# Shaping an antibody against a bacterial carrier domain

The target is a carrier domain-containing protein from the Rhizobium/Agrobacterium group, possibly just one domain of it. Its site is mostly helical, with hydrophobic side chains among polar and charged ones.

Target sequence: MLDVRSIIRFSLEQSGLGPTRIAEVLAGSQMFGATGILNSLELVHFVARLSEELNIDVFTFMSDLDITSSTAFQSIDDLSRFIESKVNRAA

Starting antibody Fv: VH: EVKLEESGGGLVQPGGSMKLSCAASGFTFSDHAMNWVRQSPEKGLEWVAEIRSKAQNYAIYYAESVKERFTILRDDSKSSVYLQMNSLRAEDTGIYYCSRAIEIPDYGISLGMDVWGAGTTVTVSS VL: DIQMTQSPTSLSASVGETVTITCRTSENIFLFFTWYQQKQGKSPQVLVYNADNLGDGVPSRFSGSGSGTQYSLKINSLQPEDFGTYYCQHIGEYSTTFGGGTKLEIK

Folding the sequences together gives this model.
């Protein structure tokens, strides 16, 4: 049984974020962008950890993310929906 | 002081062979992917080959232009990386740099190259 | 393969000016993007890695930005030591590509 929010929290912890910033992400704060909680290096680290936890090839996962036209990093809910769409695919 | 020092360049005829060496010091060599990058006036900087760290099982990648003609090797006990170049062509002429990758810890994903040697010149000419 | 289009190819500017160099990619590259400076007769040196992270010892007048298919290097208050050639780089899973370079000359 996949708990996407727990996987996200674990991946944030493993990327070096402190508990205050993790709590802000979990509360729905924008994850990346001008006011985002993560900087670019933290984001790449986080996505790498997230892809490992989901057992998805990191470059395949990143190619499906389009940060110029995607809303995936606008909130944890948006990211959760993106992840659910990737892990619920049939074959 | 972190340092990379290339050697082995020189003049070689088309079809010939040459081996470049790069000696590293000042860091834990086995923890880093290593690269060869060449430079010419016509093409600017051109990546040639990468050999990944021990943790990444020494995986090797080549630019298409050199595939099957060049071989990258490393010897962690000597903190050295090598480039064996065979069937050399005029277009292989340039300055060859050895470089150390910046990596995401634990994943071996490169973010760029933070340490470069001074380069060694290879001239392929009749 | 990822095509890299670096512009401008050359640029002349005065000390104290602000300049911007741009690199476009043929596909989204998710921040795997790095800028290098090469001074005449020297090897390249990393300036900005992962799109916007300054390399060690790089002055704060350099900054990187961008995402997706467009990335920029900005140099505020240009100094005489900043002239040289600037290269962008995309880093992929199995290969990497450099841009064609931008020669920055102090006028």
């Amino acid at each position: 049984m996949l708990d996407v929010r727990s996987i996200i929290r674990f991946s944030l912890e493993q990327s070096g974020l402190g508990p205050t910033r993790i709590a802000e992400v979990l509360a729905g704060s924008q994850m990346f962008g001008a006011t985002g909680i993560l900087n670019s290096l933290e984001l790449v680290h986080f996505v790498a950890r997230l892809s490992e936890e989901l057992n998805i090839d990191v470059f395949t996962f990143m190619s499906d993310l389009d940060i110029t036209s995607s809303t995936a990093f606008q909130s944890i809910d948006d990211l959760s929906r993106f992840i659910e769409s990737k892990v619920n695919r049939a074959a | 002081e972190v340092k990379l020092e290339e050697s082995g360049g020189g003049l070689v005829q088309p079809g010939g062979s040459m081996k470049l060496s790069c000696a590293a010091s000042g860091f834990t060599f086995s923890d880093h992917a290593m690269n060869w990058v060449r430079q010419s006036p016509e093409k600017g900087l051109e990546w040639v080959a990468e050999i990944r760290s021990k943790a990444q099982n020494y995986a090797i990648y080549y630019a298409e232009s050199v595939k099957e003609r060049f071989t990258i090797l490393r010897d962690d006990s000597k903190s050295s990386v090598y480039l064996q170049m065979n069937s050399l062509r005029a277009e292989d002429t340039g300055i060859y740099y050895c470089s150390r990758a910046i990596e995401i810890p634990d994943y071996g994903i490169s973010l760029g190259m933070d340490v470069w040697g001074a380069g060694t010149t290879v001239t392929v000419s009749s | 393969d990822i095509q890299m289009t670096q512009s401008p190819t050359s640029l002349s500017a005065s000390v104290g000016e602000t300049v911007t160099i741009t690199c476009r990619t043929s596909e989204n590259i998710f921040l795997f993007f790095t800028w290098y400076q090469q001074k005449q007769g020297k090897s390249p040196q990393v300036l900005v890695y992962n799109a916007d992270n300054l390399g060690d010892g790089v002055p704060s007048r350099f900054s990187g930005s961008g995402s997706g298919t467009q990335y920029s290097l900005k140099i505020n208050s240009l100094q005489p030591e900043d002239f040289g050639t600037y290269y962008c780089q995309h880093i992929g899973e199995y290969s990497t590509t450099f841009g064609g370079g931008t020669k920055l000359e102090i006028k």

H: and L: mark the antibody's heavy and light chains, each numbered sequentially, while target residues have no prefix. All structures and binding effects here are computed, and none has been checked experimentally.

Initially, the heavy chain's third binding loop, CDR-H3, sets H:I104 against V44 and H45, and H:Y107 along the helix from H45 to E52. CDR-L1 places L:F30 among hydrophobic residues, while CDR-L2 hydrogen-bonds to S40. Each variant is built on the best design so far, called the working design.

## L:Y49Q and L:N53K

Which binds more tightly, the L:Y49Q and L:N53K variant or the starting design?

Prediction: The starting design does, so it stays.

Framework residue L:Y49 originally rests on L41, and L:N53 in CDR-L2 hydrogen-bonds to S40. The variant cannot be placed reliably, so its contacts are unknown. Losing a ring or adding a charge near hydrophobic L41 could be responsible.

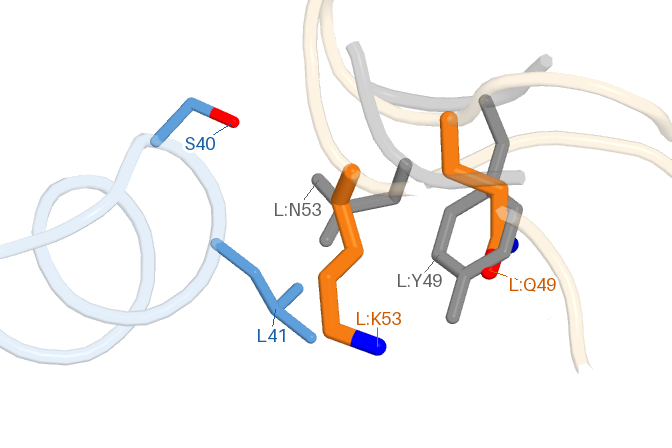
L:N53K and L:Y49Q near S40 and L41, with old side chains gray, new ones orange and target residues blue. Dashes in these pictures mark polar contacts in a single prediction; the text follows the consensus of the predictions, so the two can differ.

## L:N28R and L:D52E

Would L:N28R and L:D52E strengthen the antibody's grip?

Prediction: No, binding stays roughly where it was, and neither change is kept.

In CDR-L1, L:R28 replaces a hydrogen bond to D66 with a salt bridge. In CDR-L2, L:E52 still bonds to S40 and also reaches its backbone. The cost of immobilizing longer side chains may offset these gains.

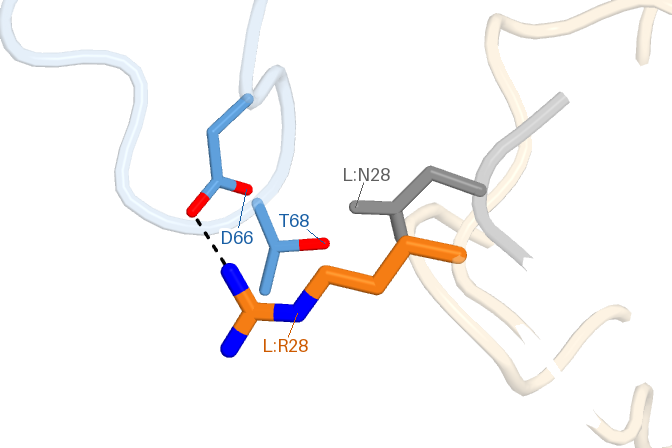
L:N28R with target residues D66 and T68.

## H:L111S and L:F30I

How do H:L111S and L:F30I change binding?

Prediction: They erode it, and the working design stands.

H:L111 in CDR-H3 only grazes L41, whereas L:F30 nestles among L43, V44, V47, M62, L65 and I67. Isoleucine may be too small to replace that ring, but the variant has no dependable pose, and either change could contribute.

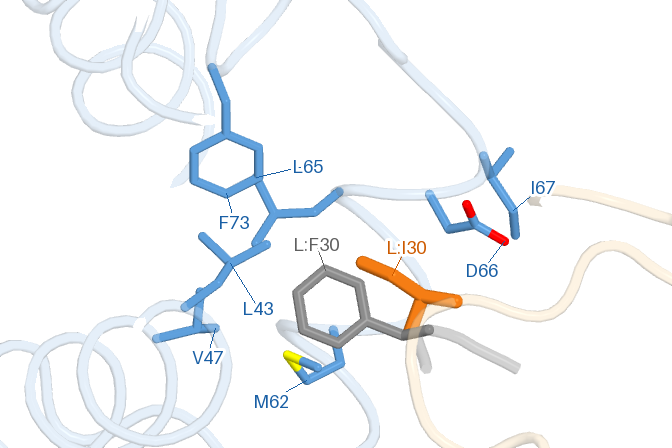
L:F30I with L43, V47, M62, L65 and their neighbors.

## H:D106E and L:N53Q

Compare the H:D106E and L:N53Q variant with the working design: which binds more tightly?

Prediction: The variant does, and both changes carry forward.

L:Q53 preserves the hydrogen bond to S40 and, being one carbon longer, also lies against L41. In CDR-H3, H:D106 brushes R49, while H:E106 has no lasting contact. The added L41 packing is the likelier explanation.

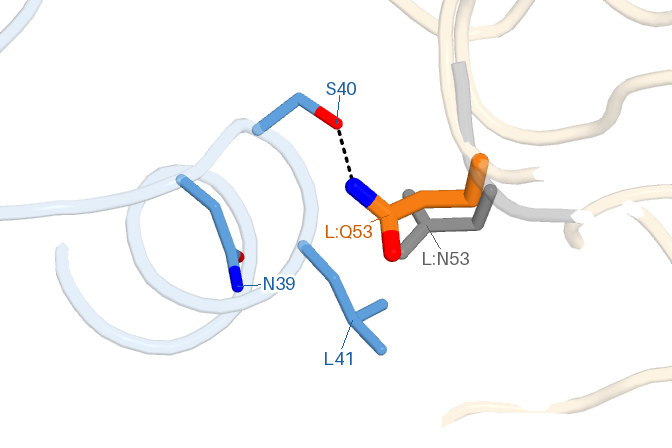
L:N53Q beside N39, S40 and L41.

## L:D52F and L:E93R

Would L:D52F and L:E93R tighten the hold on the target?

Prediction: Yes, they strengthen binding and join the working design.

L:F52 trades a hydrogen bond to S40 for packing against S40 and the target's F32. In CDR-L3, L:E93 sits near the similarly negative D57; arginine makes a salt bridge there and still leans on F59. Both aromatic packing and charge pairing plausibly help.

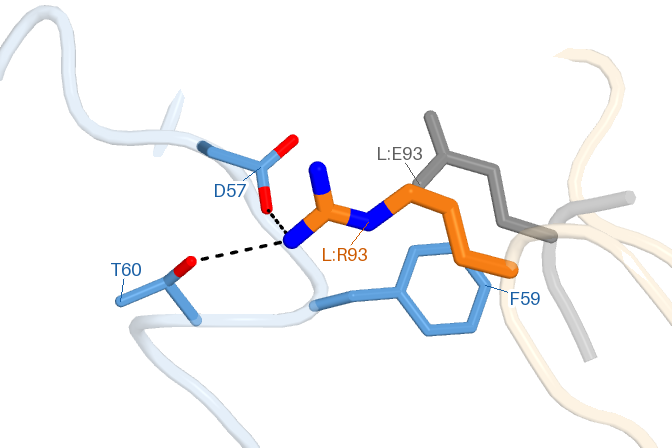
L:E93R with D57, F59 and T60.

## H:I104S and L:F30I

What do H:I104S and L:F30I do to binding?

Prediction: They erode it severely and are discarded.

In the working design, H:I104 covers V44 and H45, and L:F30 fills a hydrophobic patch that includes V47, M62 and F73. No trustworthy pose emerges for the variant. Shrinking both side chains probably weakens the footing of both chains.

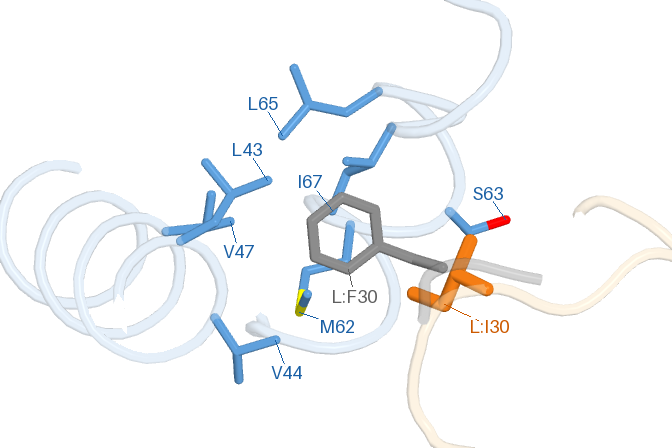
L:F30I with nearby residues including L43, V44, V47 and M62.

## H:Y107A and L:N50Y

Which holds the target better, the H:Y107A and L:N50Y variant or the working design?

Prediction: The working design, by a wide margin.

H:A107 loses tyrosine's hydrogen bonds to R49 and E52 and scarcely reaches A48. In CDR-L2, L:Y50 presses on S40 and V44 but forfeits asparagine's hydrogen bonds to S40. L:F30 also loses L43, V44 and L65, suggesting a wider disturbance.

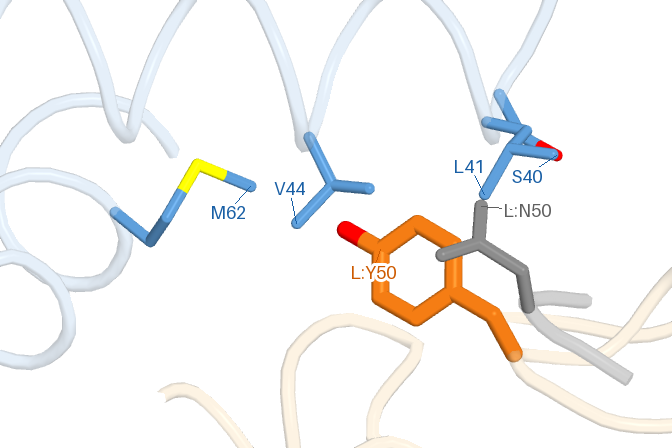
L:N50Y with S40, L41, V44 and M62.

## H:I109V and L:Q53F

Would H:I109V and L:Q53F strengthen the grip?

Prediction: No, they weaken it greatly, and neither is kept.

Beforehand, H:I109 in CDR-H3 lies against V58 and F59, while L:Q53 engages S40 and L41. Valine has less reach, and phenylalanine's rigid side chain cannot hydrogen-bond to S40. With the variant's placement uncertain, both explanations are tentative.

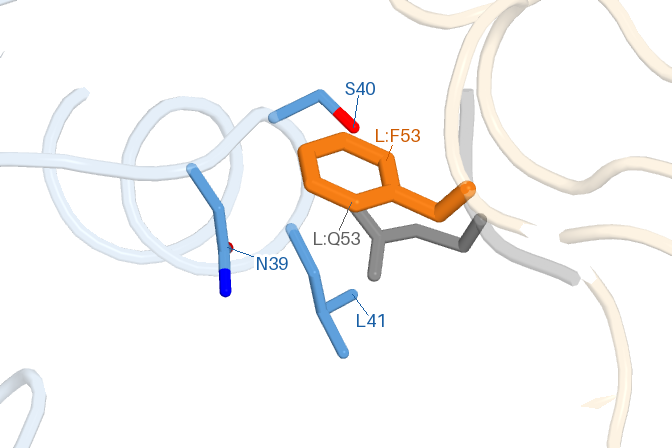
L:Q53F near N39, S40 and L41, with the variant overlaid on the earlier design's pose.

## H:Y107F and L:Y49V

How do H:Y107F and L:Y49V affect binding?

Prediction: They leave it about as is, so the working design stands.

H:F107 loses the hydrogen bonds to R49 and E52 but lies along H45, A48, R49 and E52. The ring may therefore matter more than its hydroxyl. L:Y49 by now only skims L41, and valine is similarly peripheral.

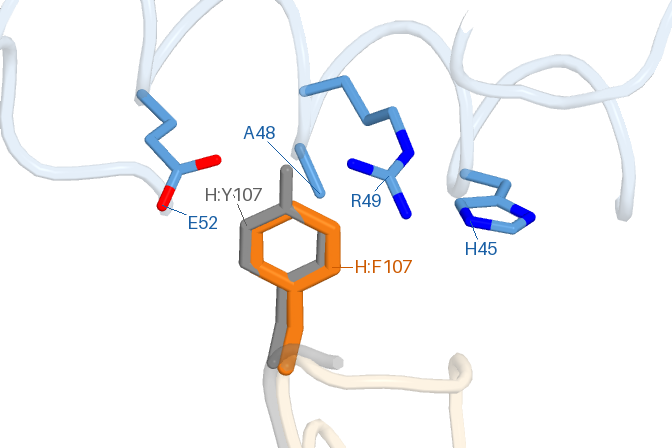
H:Y107F alongside H45, A48, R49 and E52.

## H:L111K and L:G92A

Compare the H:L111K and L:G92A variant with the working design: which binds more tightly?

Prediction: The working design does, by far.

H:L111 makes only glancing contact with L41 and V44, as does CDR-L3's L:G92 with F59. These contacts do not explain the loss, and the variant has no reliable pose. A charge near hydrophobic surface or an altered loop shape might be the cause.

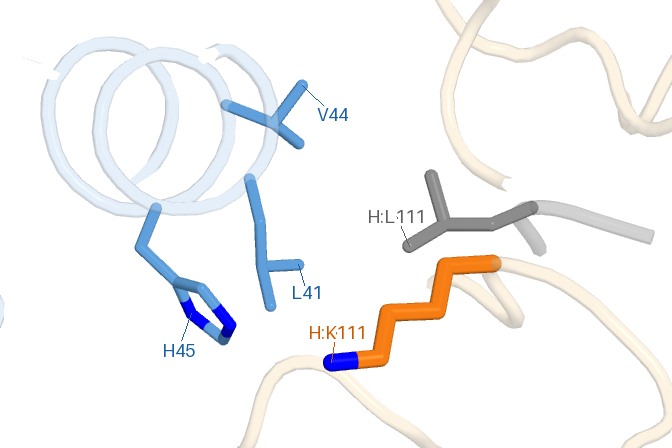
H:L111K near L41, V44 and H45.

## L:N28G and L:F52H

Would L:N28G and L:F52H improve the grip?

Prediction: Yes, binding strengthens, and both changes are adopted.

L:G28 gives up a faint contact with D66, while L:H52 keeps a ring against the target's F32 and S40. Some packing on V44 and R49 disappears elsewhere, so the contacts leave the gain unexplained. Glycine may let CDR-L1 settle differently.

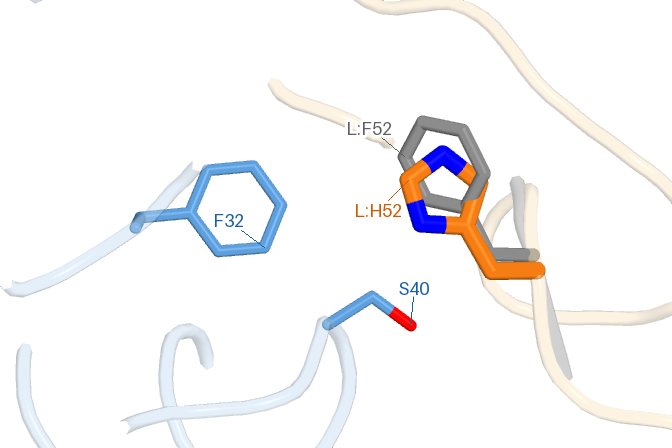
L:F52H beside target residues F32 and S40.

## L:F33M and L:Q53I

How do L:F33M and L:Q53I change binding?

Prediction: They boost it, giving a new working design.

L:I53 drops the S40 hydrogen bond and fits against N39 and L41, suggesting that compact hydrophobic packing serves well here. Neither L:F33 nor L:M33 steadily touches the target, but their CDR-L1 neighbor L:F32 regains V44, so an indirect contribution is possible.

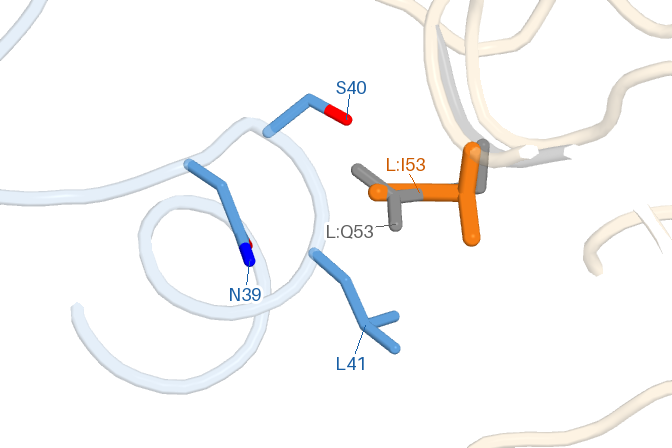
L:Q53I with N39, S40 and L41.

## H:Y107F and L:F30I

Which binds more tightly, the H:Y107F and L:F30I variant or the working design?

Prediction: The working design, by a large margin.

L:F30 contacts L43, V47, M62, D66 and F73, with a backbone hydrogen bond to D66; L:I30 retains only M62. H:F107 again keeps its packing without hydrogen bonds. Since H:Y107F is tolerated in an earlier pairing, L:F30I is the likelier cause. New CDR-H3 contacts with R49, V58 and F59 do not compensate.

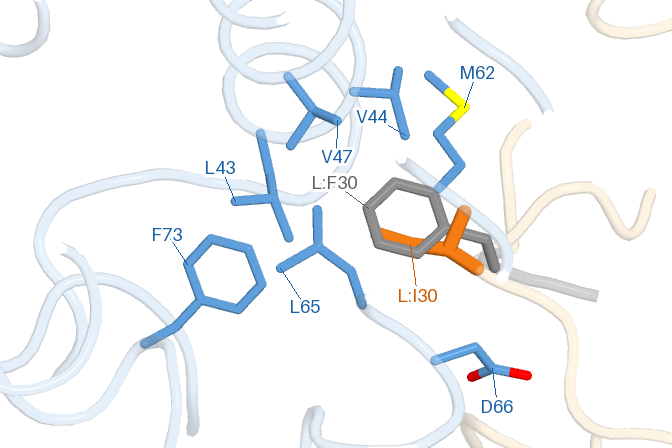
L:F30I with surrounding residues including L43, V47, M62, D66 and F73.

## H:E106I and L:I53Y

Would H:E106I and L:I53Y strengthen the hold?

Prediction: No, they weaken it sharply and are dropped.

H:I106 newly contacts R49 and E52. L:Y53 keeps N39 and L41 and adds a backbone hydrogen bond to S40, though L:L31 loses S40. The contacts alone do not explain the decline. Isoleucine may shield charged groups from water, or tyrosine may crowd its surroundings.

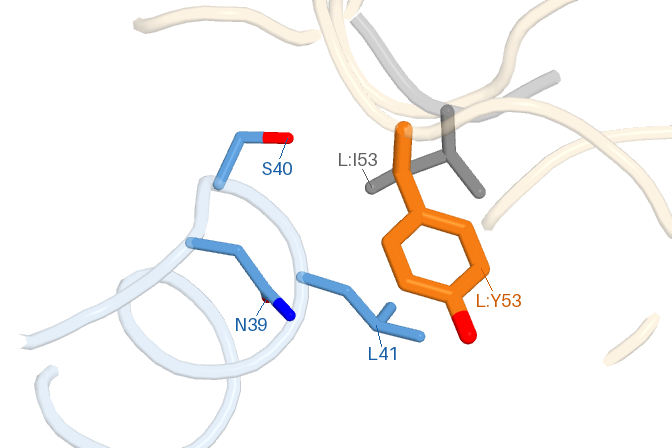
L:I53Y near N39, S40 and L41.

## H:I104W and H:I109R

What do H:I104W and H:I109R do to binding?

Prediction: They erode it greatly, so neither carries forward.

H:W104 extends from V44 and H45 to A48 and M62, and hydrogen-bonds to H45. H:R109 rests on F59, bringing charge where isoleucine skims a hydrophobic surface. Meanwhile, H:Y107 loses its bond to E52. Excess bulk or a poorly accommodated charge may outweigh the added contacts.

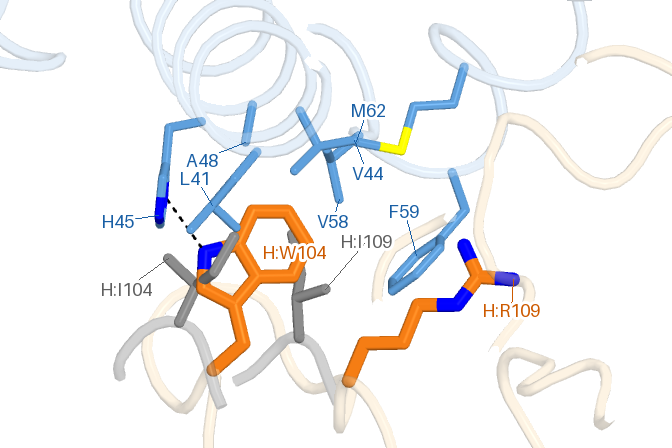
H:I104W and H:I109R with residues including V44, H45, A48, F59 and M62.

## H:I104Y and H:Y107S

Compare the H:I104Y and H:Y107S variant with the working design: which binds more tightly?

Prediction: The working design does, by far.

H:Y104 keeps H45 but loses V44. H:S107 abandons A48, R49 and E52 and merely brushes V58. As with alanine, a small side chain seems unable to span this helix, although the change at H:I104 may also contribute.

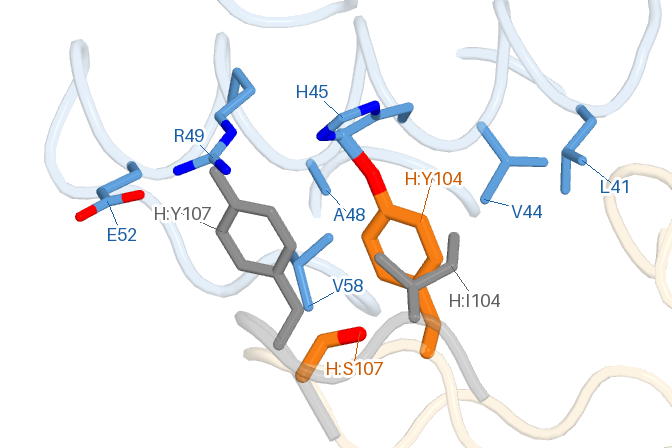
H:I104Y and H:Y107S with residues including V44, H45, A48, R49 and E52.

## What this target wants from a binder

The best design carries H:D106E, L:N28G, L:F33M, L:D52H, L:N53I and L:E93R, and is predicted to bind far better than the start, with a confidently modeled interface.

Final sequence: VH: EVKLEESGGGLVQPGGSMKLSCAASGFTFSDHAMNWVRQSPEKGLEWVAEIRSKAQNYAIYYAESVKERFTILRDDSKSSVYLQMNSLRAEDTGIYYCSRAIEIPEYGISLGMDVWGAGTTVTVSS VL: DIQMTQSPTSLSASVGETVTITCRTSEGIFLFMTWYQQKQGKSPQVLVYNAHILGDGVPSRFSGSGSGTQYSLKINSLQPEDFGTYYCQHIGRYSTTFGGGTKLEIK

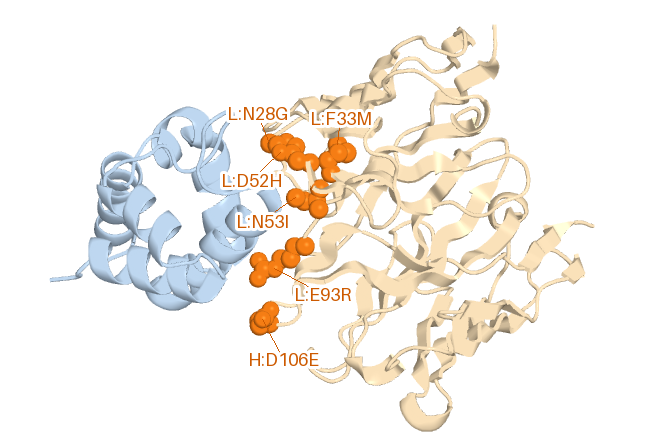
The final complex, with the target pale blue, the antibody pale orange and side chains that differ from the start as orange spheres.

Because changes come in pairs, preferences at single positions are inferences. The predictions favor two aromatic anchors: L:F30 among L43, V47, M62 and F73, and tyrosine or phenylalanine at H:107 along A48 to E52. H:I104 and L:F32 add hydrophobic cover over V44.

Around S40, they favor hydrogen bonding from L:N50, a ring at L:52 joining L:L31 against the target's F32, and isoleucine at L:53 against L41. Opposite D57, they favor a positive side chain at L:93.

The predictions argue against shrinking either anchor, putting lysine or an aromatic ring at L:53, replacing H:I104 with something much smaller or larger, and adding positive charge at H:109 or H:111. Matching shape and chemistry appears to matter more than simply adding contacts.